User: A tryptophan on a helix stands out at this site on the DUF721 domain-containing protein from Candidatus Moranbacteria bacterium RBG_13_45_13. How does this nanobody meet it?

Target sequence: MKRIADLLNKKRNSRNSSDEIDEKTVESILFDFLGNEAGAVSRSDIKETKWKDYKFFIRASHPVVASEIWRRREKIMNGINERAGKEIIREIKVK

Starting nanobody: QVQLVESGGGLAKPGGSLRLSCVATGTDFEILAMGWYRQAPGKDRELVAEIWNDGFLRYADSVKGRFTISRDDAKNAVYLQMSDLKSEDTAVYYCNILLTRDLPDHDEYSEYWGQGTRVTVSS

Co-folded model of the target and the binder:
């Protein structure tokens, strides 16, 4: 009995990264936030996103869209972090 | 190093006209966009008009048909022709430029603002 409980505790303790928010979740939060901005930037204006090392990379369909995201980068970053409940993005890069 | 020199503001009567000018100095980087924002007392700064290096234009709904933006890339200048002025056009007008530098994985942007020029429309 105790050995089984010890094994389950060891397996549970080895899952150190289970609390991390994955990239799909960050992407979902981004698009929910952008949708709430009354259509300033639509989902079709974003070609790809990547989240790595507290940096969020956004590739836009057109320089006008890229510049809109860049100008609003702090608002977008704060909105994502607020919904995530912690600081997961420290920088937005856009192309 | 980058400096924006604004001119052309002042006092106008309703229905009158003014022409704002802004010249950018101190940069050889590509000016992606040039434009004008305004801030009336007690209000947030708002976009008035913006013109992009490819000719794309943006206007606030409140100024469409009355204001015309243009740029002269040889002079790094942007102009705002304001016609049929109304009292609600009273504000401080700020020149704005957006510079860009293309990098392999992202663009670098720099944004600069003029000191502002006052436009007053009153009878």
């Amino acid at each position: 009995m105790k050995r089984i409980a010890d094994l389950l505790n060891k397996k549970r303790n080895s899952r150190n990264s289970s609390d991390e928010i994955d990239e799909k979740t960050v992407e979902s939060i981004l698009f929910d936030f952008l949708g709430n901005e009354a259509g300033a930037v639509s989902r079709s204006d974003i070609k790809e996103t990547k989240w790595k090392d507290y940096k969020f990379f956004i590739r836009a369909s057109h320089p006008v869209v890229a510049s809109e995201i860049w100008r609003r980068r702090e608002k977008i970053m704060n909105g994502i972090n607020e919904r995530a409940g912690k600081e997961i993005i420290r920088e937005i890069k856009v192309k | 190093q980058v400096q924006l020199v604004e001119s052309g503001g002042g006092l106008a009567k309703p229905g009158g006209s003014l022409r704002l000018s802004c010249v950018a100095t101190g940069t050889d980087f590509e000016i992606l966009a040039m434009g004008w924002y305004r801030q009336a007392p007690g209000k947030d700064r708002e976009l008035v008009a913006e013109i992009w290096n490819d000719g794309f234009l943006r206007y606030a709904d409140s100024v469409k048909g009355r204001f015309t933006i243009s740029r002269d890339d040889a002079k790094n200048a942007v102009y705002l022709q304001m016609s049929d002025l109304k009292s609600e056009d009273t504000a401080v007008y700020y020149c704005n430029i957006l510079l860009t530098r293309d990098l392999p994985d992202h663009d670098e942007y720099s944004e600069y603002w003029g000191q502002g020029t006052r436009v007053t429309v009153s009878s």

Advisor: The nanobody's CDR3 loop lies against that residue, the target's Trp70, and reaches a strand running from Lys93 to Lys95. CDR2 meets the helix between Pro63 and Arg71. Numbering is sequential along each chain, without an antibody scheme. All structures and binding effects here are predicted, and none is measured.

User: Taking this as the template, what about glutamate in place of both Leu98 and His106 in CDR3?

Advisor: Leu98 rests on the target's Trp70, and His106 on its Lys93. The variant is computed to be unfavorable and has no reliable pose. A charge may suit the indole ring poorly, but either mutation could be responsible.

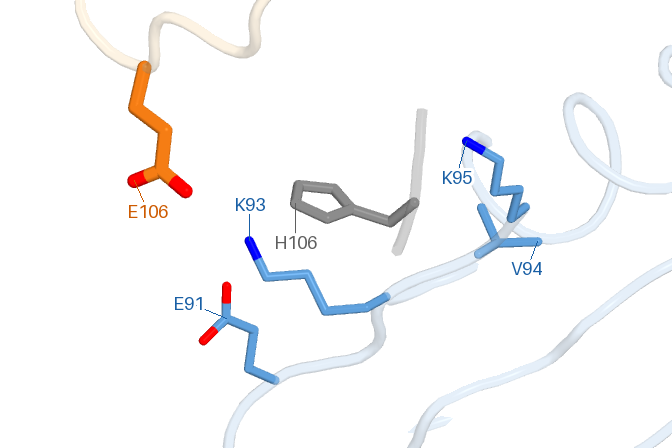
Glutamate in place of His106, overlaid on the template's pose near target Lys93, with the old side chain gray, the new orange and target residues blue. Each close-up shows one of several predicted models, with close polar atoms joined by dashes; a bond that most other predictions lack is treated as absent in the text.

User: And proline in place of Arg58 in CDR2?

Advisor: Arg58 forms a salt bridge with the target's Glu68, though it also lies near the positive Arg71. The modelled interface deteriorates. The pose is uncertain, but proline cannot pair with glutamate and may distort the backbone.

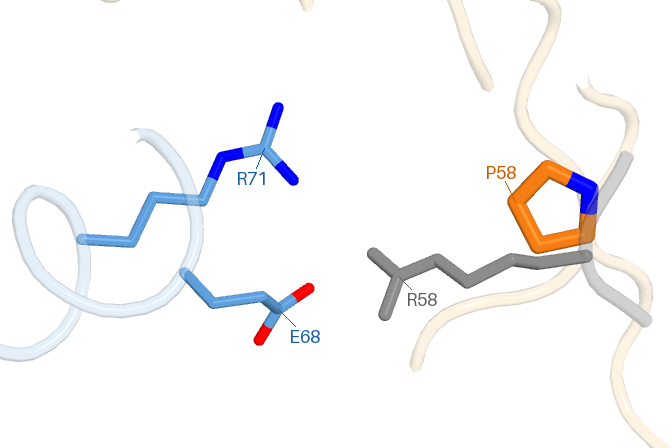
Proline in place of Arg58, with target Glu68 and Arg71.

User: What does tyrosine in place of Asp107 do?

Advisor: This CDR3 aspartate lies against the target's Lys95, pairs with its charge, and hydrogen-bonds backbone to backbone with Val94. The calculation is essentially indifferent, so the template stays. No dependable pose emerges, though the salt bridge appears dispensable.

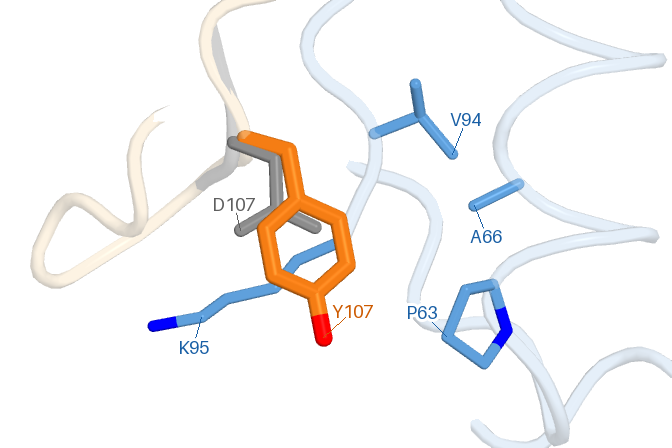
Tyrosine in place of Asp107, with target Pro63, Ala66, Val94 and Lys95.

User: Phenylalanine in place of Tyr109?

Advisor: Tyr109, in CDR3, leans on the target's Trp70. Predicted binding is about unchanged. Phenylalanine keeps that contact and adds Ala66 and Ser67, suggesting that the hydroxyl contributes little.

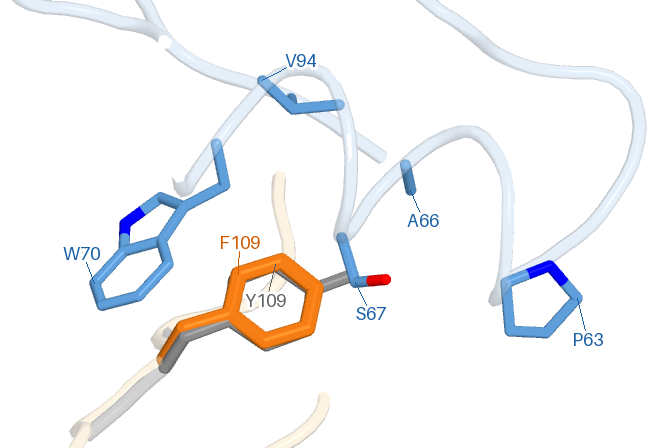
Phenylalanine in place of Tyr109, with target Ala66, Ser67 and Trp70.

User: Suppose CDR2 has aspartate in place of Glu50 and histidine in place of Arg58.

Advisor: Both original residues form salt bridges, Glu50 with the target's Arg71 and Arg58 with its Glu68. This pair is disfavored by the calculation. The pose is unresolved, but aspartate has less reach and histidine is mostly uncharged, so either bridge could suffer.

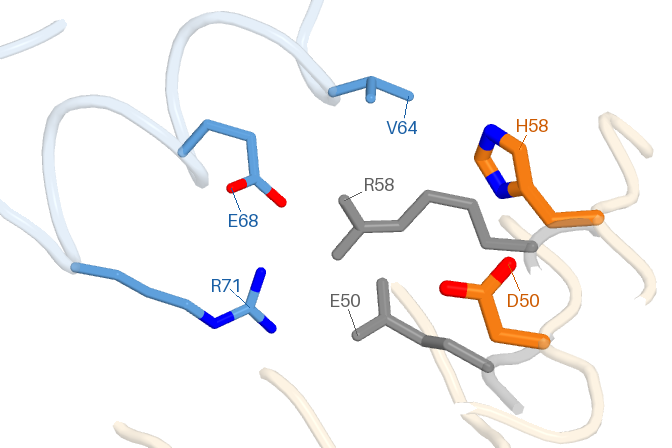
Aspartate in place of Glu50 and histidine in place of Arg58, with target Glu68 and Arg71.

User: How about glutamine in place of Leu103?

Advisor: This CDR3 leucine hydrogen-bonds to the target's Lys95 through its backbone. The mutation is computed to be neutral. Its pose is unclear, although a backbone bond need not depend on the side chain.

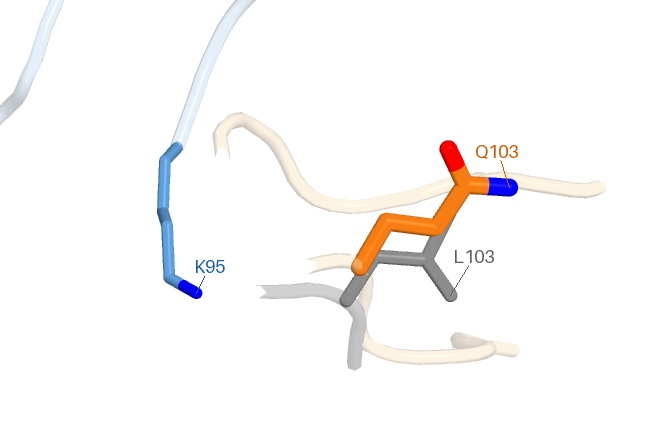
Glutamine in place of Leu103, with target Lys95.

User: Consider asparagine in place of Asp54, isoleucine in place of Leu98 and tyrosine in place of Asp107.

Advisor: Asp54, in CDR2, grazes the target's His62, while Leu98 meets Trp70 and Asp107 holds Val94 and Lys95. Together the mutations are expected to hurt, and no trustworthy pose results. Tyr107 is neutral alone, which casts suspicion on the others.

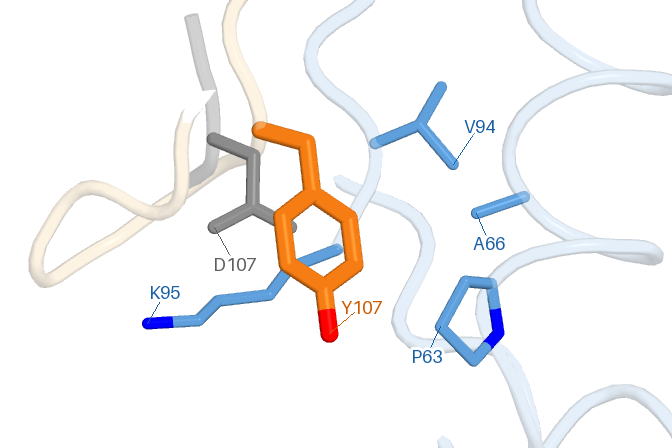
Tyrosine in place of Asp107, with target Pro63, Ala66, Val94 and Lys95.

User: What of aspartate in place of Leu103, tyrosine in place of His106 and tryptophan in place of Glu111?

Advisor: Leu103 and His106 meet the target's Lys95 and Lys93. Glu111, also in CDR3, touches Trp70 and forms a salt bridge with Arg71. The combination is computed to be unfavorable, with no settled pose. Losing that bridge is one plausible cause.

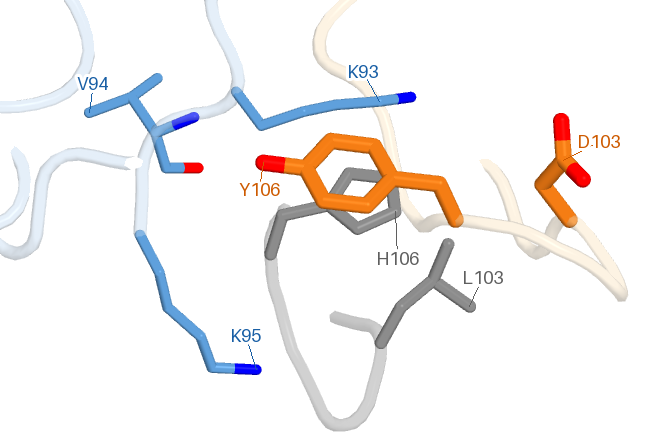
Aspartate in place of Leu103 and tyrosine in place of His106, overlaid on the template's pose beside target Lys93, Val94 and Lys95.

User: Phenylalanine in place of Trp52?

Advisor: This CDR2 tryptophan covers the target's Pro63, Val64 and Ser67. The modelled interface improves, and the variant becomes the template. Phe52 keeps Val64 and Ser67, while the binder's Leu32 picks up Pro63, Leu98 gains Ser67 and Tyr109 gains Val94. The smaller ring may let its neighbors settle closer.

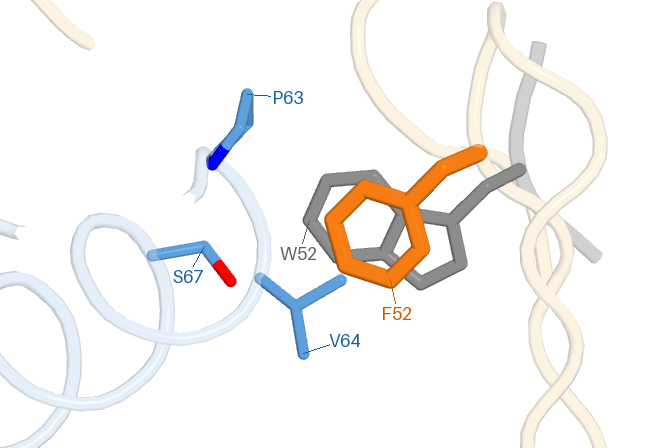
Phenylalanine in place of Trp52, with target Pro63, Val64 and Ser67.

User: And valine in place of Tyr109?

Advisor: Tyr109 now touches the target's Trp70 and Val94. Valine is strongly disfavored by the calculation. No pose can be trusted, but since phenylalanine is tolerated, spanning this surface probably takes a large ring.

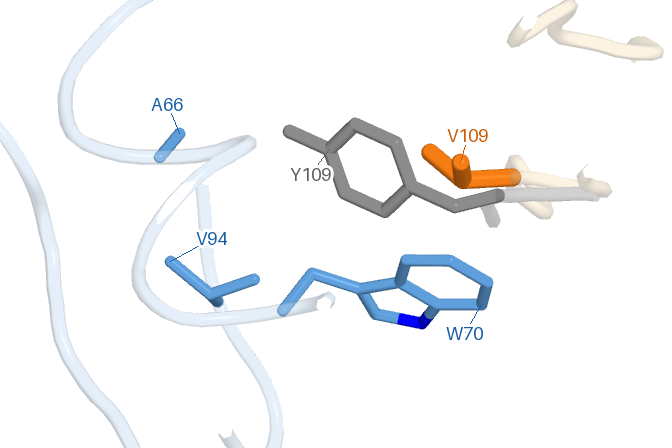
Valine in place of Tyr109, overlaid on the template's pose near target Ala66, Trp70 and Val94.

User: What about tyrosine in place of both His106 and Asp107, with phenylalanine in place of Tyr109?

Advisor: His106 contacts the target's Lys93, Asp107 its Val94 and Lys95, and Tyr109 its Trp70 and Val94. The set is computed to be favorable and joins the template.

Tyr106 stays on Lys93. Tyr107 gives up the salt bridge but still touches Lys95, keeps the backbone bond to Val94, and reaches Pro63 and Ala66. Phe109 covers Ala66, Ser67 and Trp70, and the binder's Pro104 gains a backbone bond to Lys95. Broader nonpolar contact may explain the gain. No single mutation earns the credit, since Tyr107 and Phe109 are each neutral in the starting design and Tyr106 is untested alone.

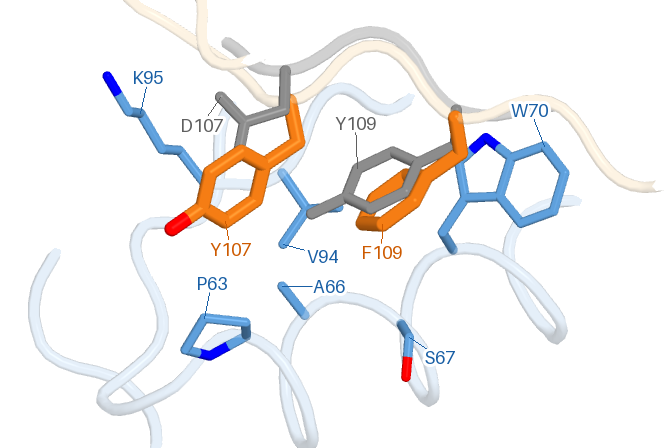
Tyrosine in place of Asp107 and phenylalanine in place of Tyr109, with target Pro63, Ala66, Trp70 and Lys95.

User: Phenylalanine in place of Leu32, asparagine in place of Asp54 and alanine in place of Ser110?

Advisor: Leu32, in CDR1, touches the target's Pro63, Asp54 now hydrogen-bonds to His62, and Ser110 has no lasting partner. The prediction hardly moves, and the template stands. Phe32, Asn54 and Phe52 all meet Pro63, and Arg58 gains Val64. However, Tyr107 loses Pro63 and Ala66, and Phe109 loses Ala66, so gains and losses may cancel.

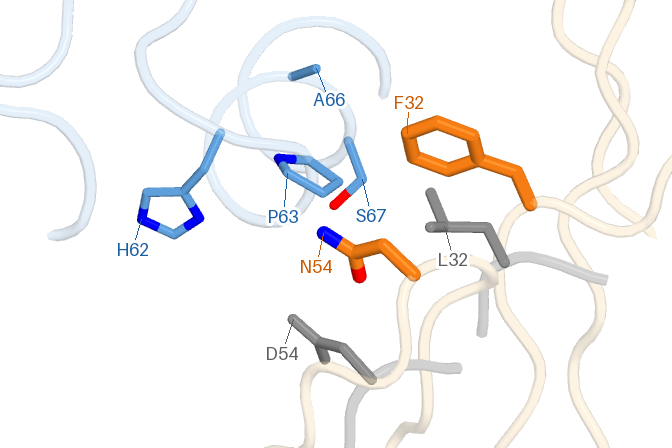
Phenylalanine in place of Leu32 and asparagine in place of Asp54, with target His62 and Pro63.

User: Tyrosine in place of Asp54, lysine in place of Leu98 and glycine in place of Tyr106?

Advisor: The original residues engage the target's His62, its Ser67 and Trp70, and its Lys93, respectively. The modelled interface deteriorates sharply, leaving no credible pose. Lysine could be repelled by the target's Arg71, and glycine offers Lys93 no side chain, but the causes cannot be separated.

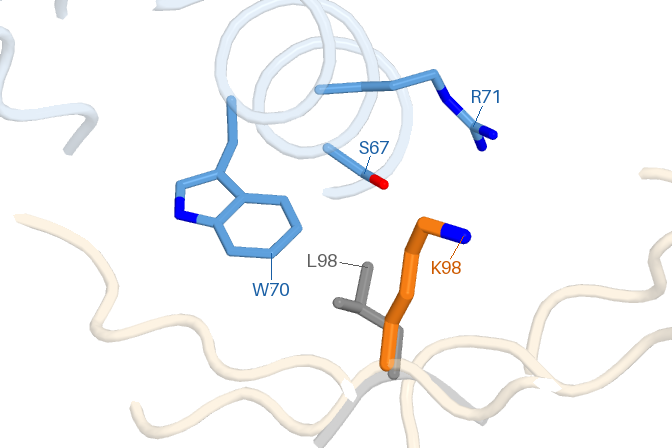
Lysine in place of Leu98, with target Ser67, Trp70 and Arg71.

User: What happens with valine in place of Thr100 and glycine in place of Pro104?

Advisor: In CDR3, Thr100 makes no persistent target contact, and Pro104's backbone bonds to the target's Lys95. The pair is expected to help and is carried into the template. Val100 also lacks a steady partner, Gly104 keeps the bond, and the binder's Leu103 loses its own bond to Lys95. These contacts do not explain the gain.

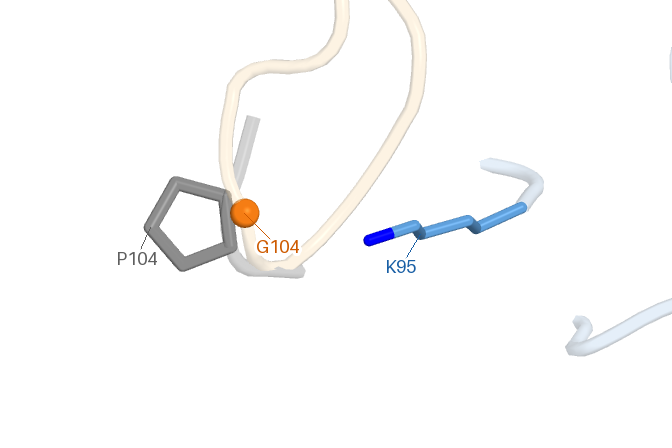
Glycine in place of Pro104, with target Lys95.

User: Isoleucine in place of Leu98, by itself?

Advisor: Leu98 sits against the target's Ser67 and Trp70. The calculation disfavors the swap. Isoleucine loses both and touches Arg71 instead. It branches closer to the backbone, so shape seems to matter here as well as hydrophobicity.

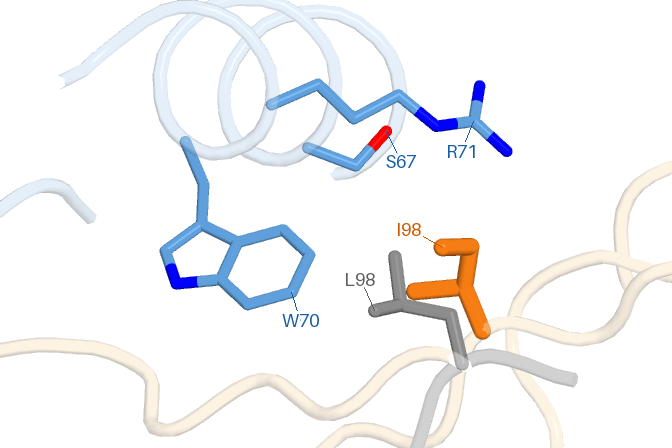
Isoleucine in place of Leu98, with target Ser67, Trp70 and Arg71.

User: Leucine in place of Phe52, with threonine in place of Asp54?

Advisor: Phe52 contacts the target's Val64, and Asp54 bonds to its His62. This variant is computed to be unfavorable. Leu52 retains Val64, but Thr54 only brushes His62, and the binder's Leu32 and Tyr107 both lose Pro63. Either mutation might loosen the fit at this end of the helix.

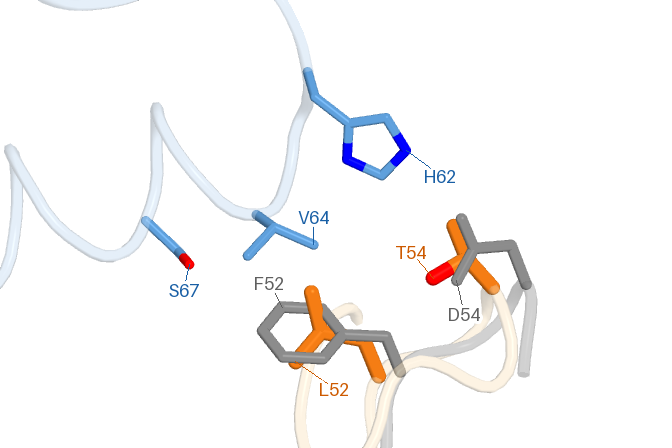
Leucine in place of Phe52 and threonine in place of Asp54, with target His62, Val64 and Ser67.

User: Lysine in place of Arg58?

Advisor: Arg58 lies along the target's Glu68 and pairs with its charge. Computed binding stays about level, and the template keeps arginine. Lysine preserves the salt bridge, suggesting that a long, positive side chain is what counts.

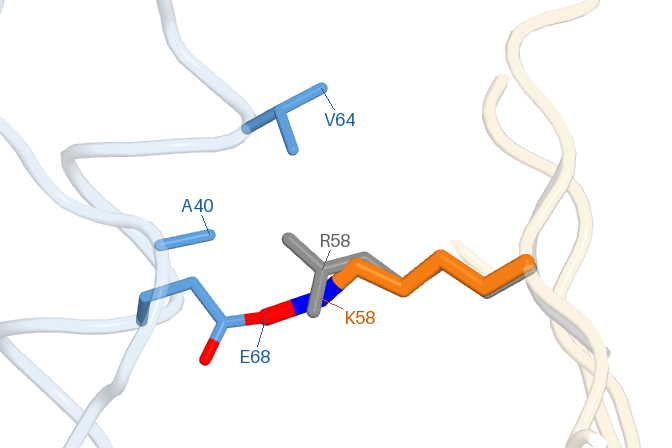
Lysine in place of Arg58, with target Val64 and Glu68.

User: Tyrosine in place of Phe56 and threonine in place of Gly104?

Advisor: Phe56, in CDR2, rests on the target's Val64, and Gly104's backbone bonds to Lys95. The modelled interface is no better or worse, so neither is adopted. Both contacts survive, and the binder's Leu103 regains its bond to Lys95. A ring and a backbone bond apparently suffice at these positions.

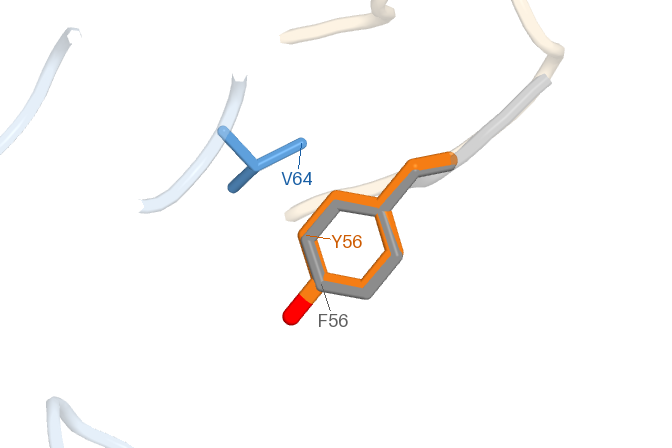
Tyrosine in place of Phe56, with target Val64.

User: Which design comes out best, and what does this target want?

Advisor: The best carries Phe52, Val100, Gly104, Tyr106, Tyr107 and Phe109. It is strongly favored over the start by the calculation, with moderate confidence in its interface.

Final nanobody: QVQLVESGGGLAKPGGSLRLSCVATGTDFEILAMGWYRQAPGKDRELVAEIFNDGFLRYADSVKGRFTISRDDAKNAVYLQMSDLKSEDTAVYYCNILLVRDLGDYYEFSEYWGQGTRVTVSS

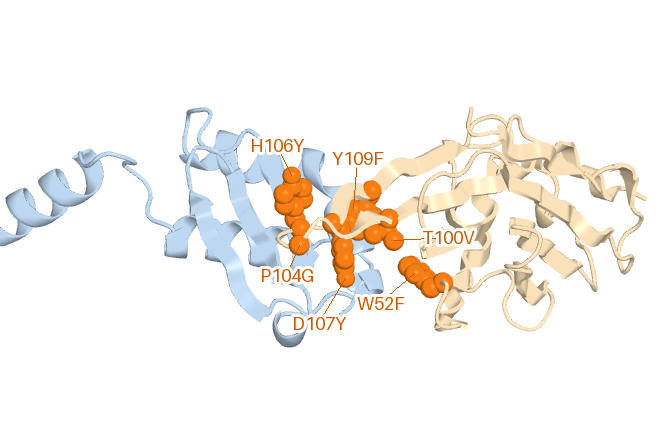
The whole final complex, with the target pale blue, the binder pale orange and side chains that differ from the start as orange spheres.

The predictions favor nonpolar cover for the target's helix: leucine at binder position 98 and an aromatic ring at 109 against Trp70, with phenylalanine at 52 and a ring at 56 against Val64. Around these, they favor keeping the binder's Glu50, Asn96 and Glu111 facing Arg71, and arginine or lysine at 58 facing Glu68. Along the target's strand, the favored arrangement has backbone bonds to Val94 and Lys95, the binder's Asp102 paired with Lys95, and tyrosines at 106 and 107, though those are favored only as part of a set.

The predictions argue against valine at 109, isoleucine at 98 and proline at 58. Less certainly, since the mutations come in groups, they also disfavor a charge at 98 and shortening or removing the acidic partners of the target's Arg71.